Client: The target is a bacterial nucleoside 2-deoxyribosyltransferase: MKKRIFIAGIIQGSKVGKSIHSQDYRERLKKTLAEYFLDWEIYCPVTNHPNSVEYTDEEATKTFLYHVDLVKHSGLVVAYLPEASMGTAIEMWEAYKSGVPVWTITPMKENWVVRITSQRIFGSIEELEDYLAAGGRING

The starting design is a 68-residue minibinder: NISLEEFEGLSKEEKIEFMEEMMEEFMEEMYEEAKKQGLSEDEIEEFMEELEDMMEEFMEDFEEAMNS

The two are predicted to dock like this:
């Protein structure tokens, strides 16, 4: 059985694809998760598809559909959701529907997609880090 | 649900129709789940309006990408 964390979130080249340095939170998140989930694969769409902004329309769609399938076969989805995103919402739903726990990092704690699908909701990466440092784990 | 190979074989119009159906199924499933989790009628109405707005924006972006 493959242990995988799928990091879901806003992908550059959409509403907020203006900053080259928007990747800093993803690297911080990947590092933290790797420290606490030893021997897990940490899959981050941006890292695994660094040129997705330059994909053709067909390639972008195939990547989205591939990711929807991948979340169904993951052990945890960690969603970074600073603002609403339909693509991320679908990934969170497909994970939840498949029995995959969803941990969501978002300021939108009252958002219904977040509330319906999330096993845990964190207001920041720091809150997630504090939870893991205190011995937090997947409630399966 | 279709494989990536099956999706690649669709025309542009068929790909758009597939995504529309996927979004509609997502909307229906979220509606039923909201009811199952006990959201009030007012909460469900607000939620579904937000999802509909998000879906329209997503489909506009998708259709634009398919035509670029």

Where do they meet?

Consultant: The binder's three helices cover a mostly helical site. The target offers hydrophobic surface around Phe64, Leu65, Met86, Ile90, Trp93, Trp112, Val113 and Ile116, with charged residues such as Glu58, Lys62 and Lys97 alongside. All structures and shifts in binding here are computed, not measured.

Client: Binder Glu29, in helix 2, hydrogen-bonds to target Trp93 and forms a salt bridge with Lys97, though it lies near the like-charged Glu94. Would lysine in place of Glu29 make binding weaker or stronger?

Consultant: Far weaker, the prediction says. The mutant has no reliable bound position. Lysine might suit target Glu94, but it probably turns the attraction to Lys97 into repulsion.

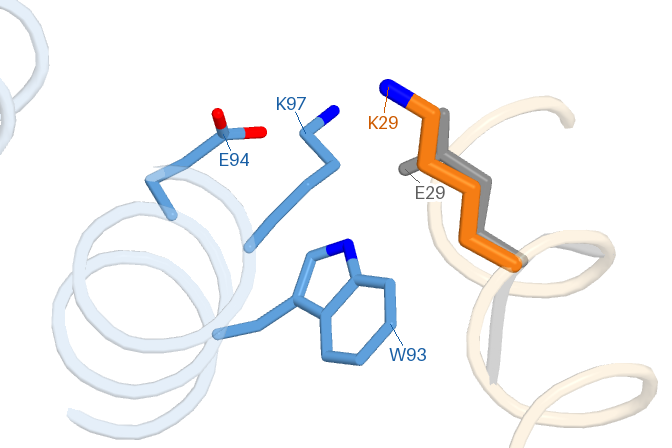
Lysine in place of Glu29, overlaid on the earlier pose, with the old side chain gray, the new one orange, and target Trp93, Glu94 and Lys97 blue. Only one of the repeated predictions is pictured each time, with dashes for its possible hydrogen bonds; the text follows the consensus of the predictions, so the two can differ.

Client: Binder Phe47, in helix 3, rests against target Trp112, Val113 and Ile116. Is leucine there likely to reinforce the interaction?

Consultant: Yes, it is predicted to, and this becomes the working design. Leu47 keeps only Trp112, but binder Met23 now reaches target Met86, binder Glu46 meets Trp112, and binder Glu50 hydrogen-bonds to target Asn111. A smaller hydrophobic side chain may let its neighbours settle closer.

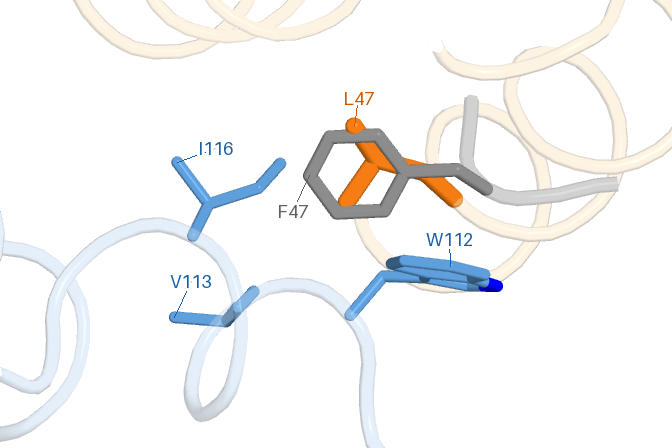
Leucine in place of Phe47, beside target Trp112, Val113 and Ile116.

Client: Next to Glu50, binder Leu51 grazes target Met86 and Val113. How would you categorise leucine in place of Glu50 together with methionine in place of Leu51?

Consultant: As sharply affinity-reducing, by prediction. No dependable pose emerges. Leucine cannot keep the hydrogen bond to target Asn111, which may matter, but either change could be responsible.

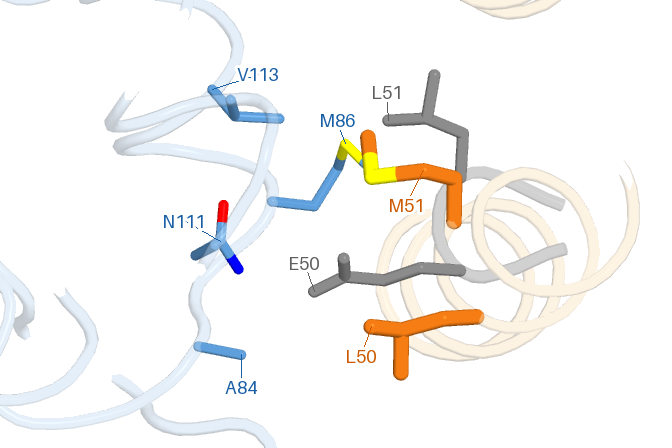
Leucine in place of Glu50 and methionine in place of Leu51, near target Ala84, Met86, Asn111 and Val113.

Client: In helix 2, binder Lys15 pairs with target Glu58, and binder Phe18 lies on target Leu65. What happens to affinity with glutamine in place of Lys15, tryptophan in place of Phe18 and methionine in place of Glu50?

Consultant: It is expected to fall. Gln15 has no stable partner, Trp18 stays on Leu65, and Met50 touches target Asn111 without the hydrogen bond. Binder Met22 and Met55 also lose their packing on target Leu65 and Met86, respectively. Giving up the salt bridge and hydrogen bond plausibly contributes.

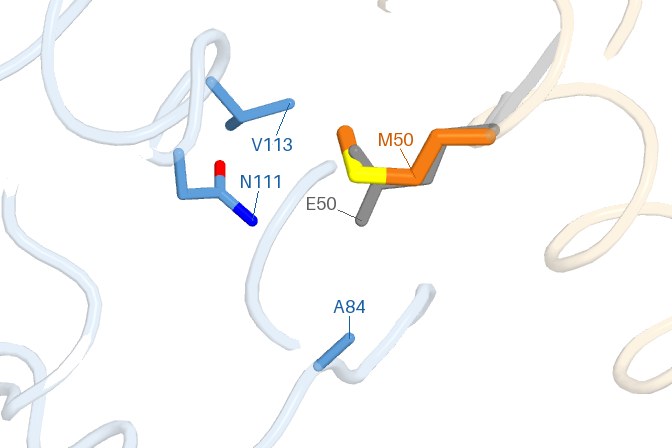
Methionine in place of Glu50, near target Ala84, Asn111 and Val113.

Client: In the working design, Glu29 still engages target Trp93 and Lys97. True or false: with lysine in its place, this design no longer binds as well.

Consultant: True, it is predicted to bind far less well. This time there is a pose, with Lys29 against Trp93, but the hydrogen bond and salt bridge are gone. Packing alone seems insufficient here.

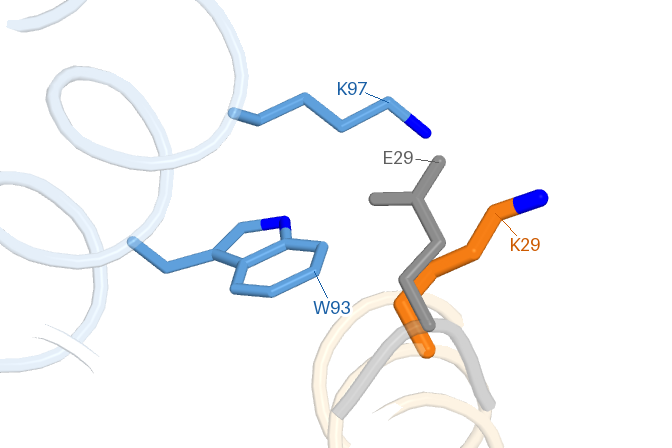
Lysine in place of Glu29, beside target Trp93 and Lys97.

Client: Binder Phe7, in helix 1, contacts target Thr61 and Leu65. Binder Met23 covers target Met86 and Ile90, and binder Met54 covers target Ser85 and Met86. Tyrosine in place of Phe7, alanine in place of Met23 and aspartate in place of Met54: keep or toss?

Consultant: Keep; modelled binding improves, and all three join the working design. Tyr7 retains its packing, hydrogen-bonds to Thr61 and reaches target Lys62. Ala23 only brushes Ile90, Asp54 stays against Met86, and binder Met27 gains contact with Met86 as binder Met55 loses it. The new hydroxyl is a tempting explanation, but this mutant doesn't isolate it.

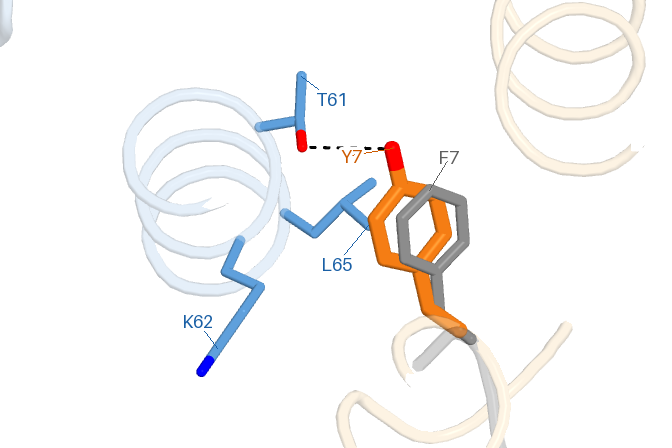
Tyrosine in place of Phe7, beside target Thr61, Lys62 and Leu65.

Client: Binder Leu4 touches target Leu65, binder Met30 sits among target Trp93, Val113 and Ile116, and binder Glu50 now just skims target Asn111. With glutamine in place of Leu4, valine in place of Met30 and tyrosine in place of Glu50, would binding be weaker or stronger?

Consultant: Weaker, as modelled. Gln4 moves to target Lys62, Val30 trades Ile116 for target Trp112, and Tyr50 meets target Ala84. Binder Glu33 and Gln37 lose their hydrogen bonds to target Tyr96. Polar glutamine and short, branched valine may cover the hydrophobic surface less well.

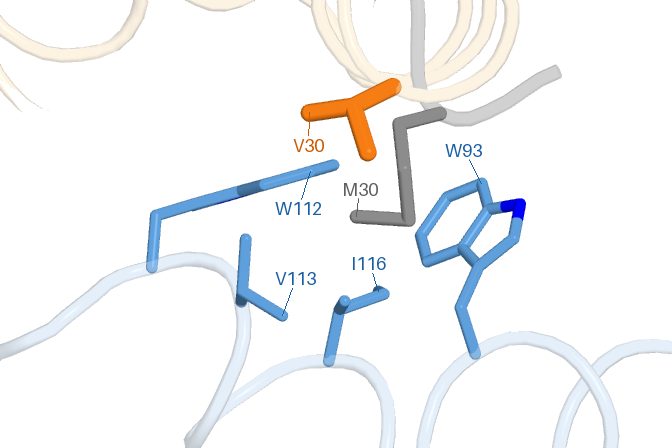
Valine in place of Met30, among target Trp93, Trp112, Val113 and Ile116.

Client: Binder Met22, in helix 2, leans on target Phe64 and Leu65. Is isoleucine there likely to reinforce the interaction?

Consultant: No, predicted binding stays about the same, so Met22 remains. Ile22 makes only glancing contact with target Leu65 and Ile90, which suggests that close packing here is not essential.

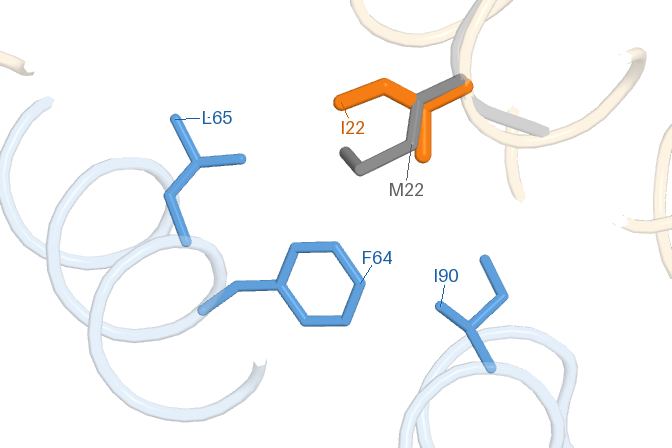
Isoleucine in place of Met22, near target Phe64, Leu65 and Ile90.

Client: Binder Glu29 keeps its bonds to target Trp93 and Lys97 in the current working design. How would you categorise lysine in its place now?

Consultant: Strongly affinity-reducing in the prediction, with no trustworthy pose. The changes elsewhere apparently cannot make up for reversing this charge.

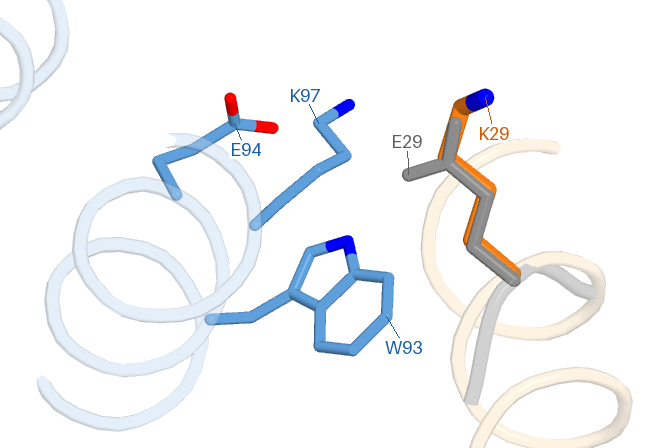
Lysine in place of Glu29, overlaid on the working design's pose beside target Trp93, Glu94 and Lys97.

Client: One turn along, binder Glu33 lies against target Trp93 and Tyr96, hydrogen-bonding to the latter. What does lysine in place of Glu33 do to affinity?

Consultant: It lowers predicted affinity greatly. Lys33 still bonds to Tyr96 and touches target Ile116, but it leaves Trp93 and the binder shifts. Binder Gln37 loses Tyr96 and Ile116, and binder Leu4 loses target Leu65. A positive charge may be unwelcome in the region around target Lys97.

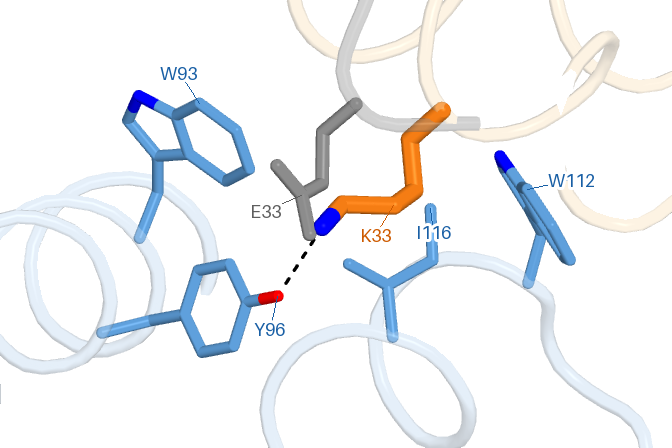
Lysine in place of Glu33, near target Trp93, Tyr96, Trp112 and Ile116.

Client: True or false: with valine in place of Glu29, the partner of target Trp93 and Lys97, the binder no longer binds as well.

Consultant: True; computed binding is much poorer, and no convincing pose appears. Valine removes any repulsion from target Glu94 without adding positive charge, so the loss of glutamate's own polar bonds probably hurts both this mutant and the lysine ones.

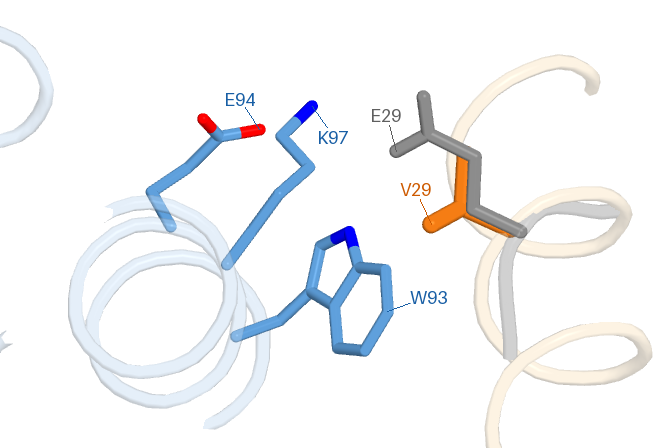
Valine in place of Glu29, overlaid on the working design's pose beside target Trp93, Glu94 and Lys97.

Client: Binder Leu39, in a loop, touches target Trp112, while binder Met55, in helix 3, hardly reaches target Met86. Alanine in place of Leu39 and tyrosine in place of Met55: keep or toss?

Consultant: Keep; binding is predicted to improve, and both enter the working design. Ala39 still meets Trp112, and Tyr55 remains marginal. Binder Phe26, Glu33 and Gln37 gain target Val113, Ile116 and Trp112, respectively, although Glu33 lets go of target Tyr96 and binder Met22 of target Phe64. A smaller loop residue may let helix 2 reseat, but the contacts don't show which change helps.

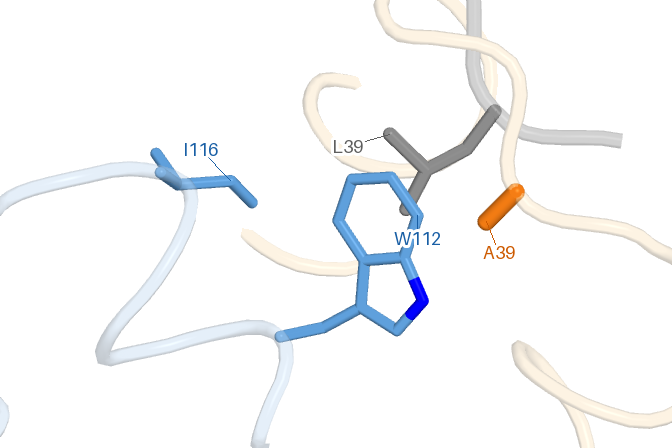
Alanine in place of Leu39, near target Trp112 and Ile116.

Client: Binder Tyr7 hydrogen-bonds to target Thr61, and binder Phe18 rests on target Leu65. Would phenylalanine in place of Tyr7, with histidine in place of Phe18, bind weaker or stronger?

Consultant: Probably neither; the predictions are roughly equal, and the working design stands. Both rings keep their packing, while the hydrogen bond disappears. That bond may be dispensable, unless small gains elsewhere, such as binder Phe58 reaching target Ile90, compensate.

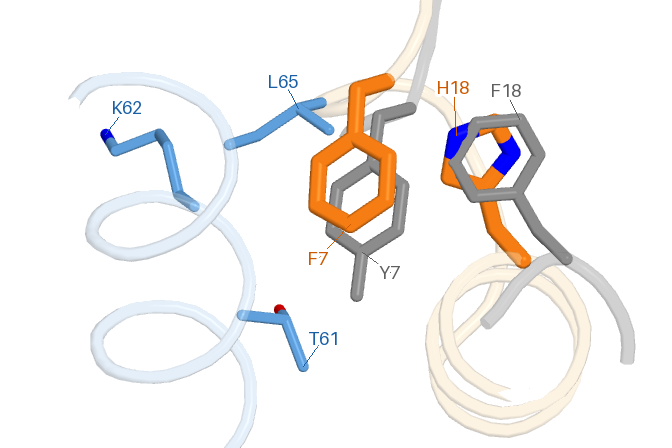
Phenylalanine in place of Tyr7 and histidine in place of Phe18, beside target Thr61, Lys62 and Leu65.

Client: Binder Phe26 nestles among target Met86, Ala89, Ile90, Trp93 and Val113. Binder Phe58 covers target Phe64, Met86 and Gly87, and binder Met66 touches target Thr61. Are tyrosine in place of Phe26, serine in place of Phe58 and lysine in place of Met66 likely to reinforce the interaction?

Consultant: No, they are expected to undermine it severely. The mutant cannot be placed with confidence. Burying a hydroxyl at position 26 and removing the ring at 58 could each be costly, though the three effects can't be separated.

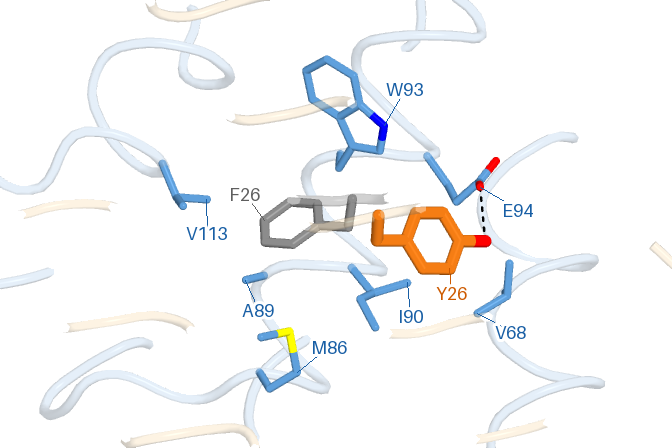
Tyrosine in place of Phe26, among target Met86, Ala89, Ile90, Trp93 and Val113.

Client: Binder Met19 contacts target Phe64 and Leu65, binder Met30 contacts target Trp93, Val113 and Ile116, and binder Phe62 contacts target Thr61. How would you categorise lysine in place of Met19, leucine in place of Met30 and histidine in place of Phe62?

Consultant: As heavily affinity-reducing, by computation. Leu30 keeps the same partners, while Lys19 and His62 turn to target Asp57, with a salt bridge and a hydrogen bond respectively. Binder Tyr7 loses its bond to Thr61, and binder Phe26 loses Val113. The new polar contacts probably don't repay the lost hydrophobic packing.

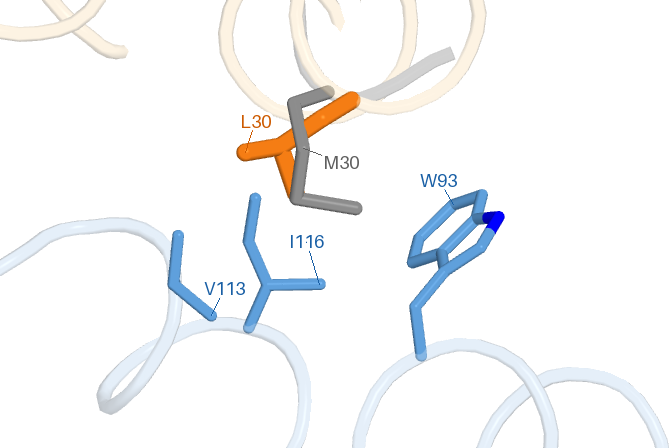
Leucine in place of Met30, beside target Trp93, Val113 and Ile116.

Client: Binder Lys12 has no lasting target contact, binder Met22 touches target Leu65, and binder Asn67 grazes target Asp57. What do glutamines in place of Lys12 and Met22, with aspartate in place of Asn67, do to affinity?

Consultant: They lower it, the prediction says. None of the new residues holds on to the target. Binder Tyr7 loses its bond to target Thr61, and binder Met19 slips off Leu65. Since isoleucine is tolerated at 22, polarity there may be the trouble, though Asp67 could also repel Asp57.

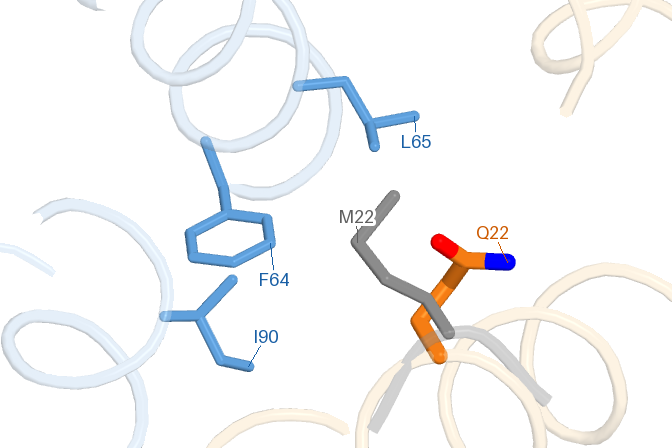
Glutamine in place of Met22, near target Phe64, Leu65 and Ile90.

Client: Which design comes out best overall?

Consultant: The one carrying Tyr7, Ala23, Ala39, Leu47, Asp54 and Tyr55. Its interface is confidently modelled, and its predicted binding is far better than the starting design's. Its sequence is: NISLEEYEGLSKEEKIEFMEEMAEEFMEEMYEEAKKQGASEDEIEELMEELEDDYEEFMEDFEEAMNS

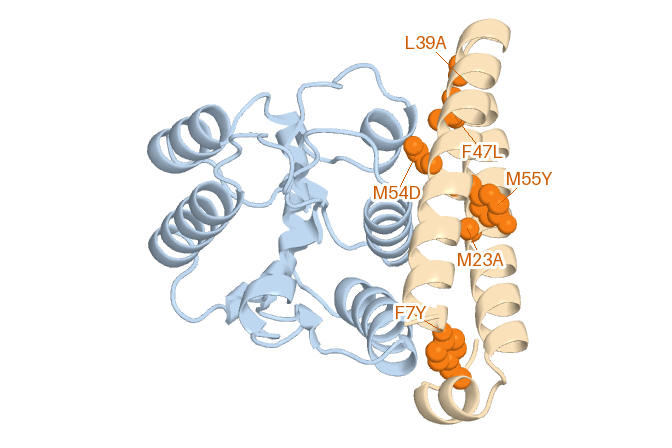
The final complex, with the target pale blue, the binder pale orange, and side chains that differ from the start as orange spheres.

Client: So what does this target want from a binder?

Consultant: Most clearly, the predictions favor glutamate at binder position 29, bonding to target Trp93 and Lys97, and glutamate over lysine at 33. Combined changes suggest keeping a hydrophobic face: binder Phe26 and Met30 by target Trp93 and Val113, binder Phe58 over target Phe64 and Met86, and nonpolar residues at 4, 19 and 22 by target Leu65. Either phenylalanine or tyrosine appears to serve at 7. Beside target Trp112, smaller nonpolar side chains do well: leucine at 47 and, less certainly, alanine at 39.

The predictions disfavor lysine at 29 or 33, valine at 29, and most mutants that trade hydrophobic packing for polar side chains, although aspartate at 54 is accommodated.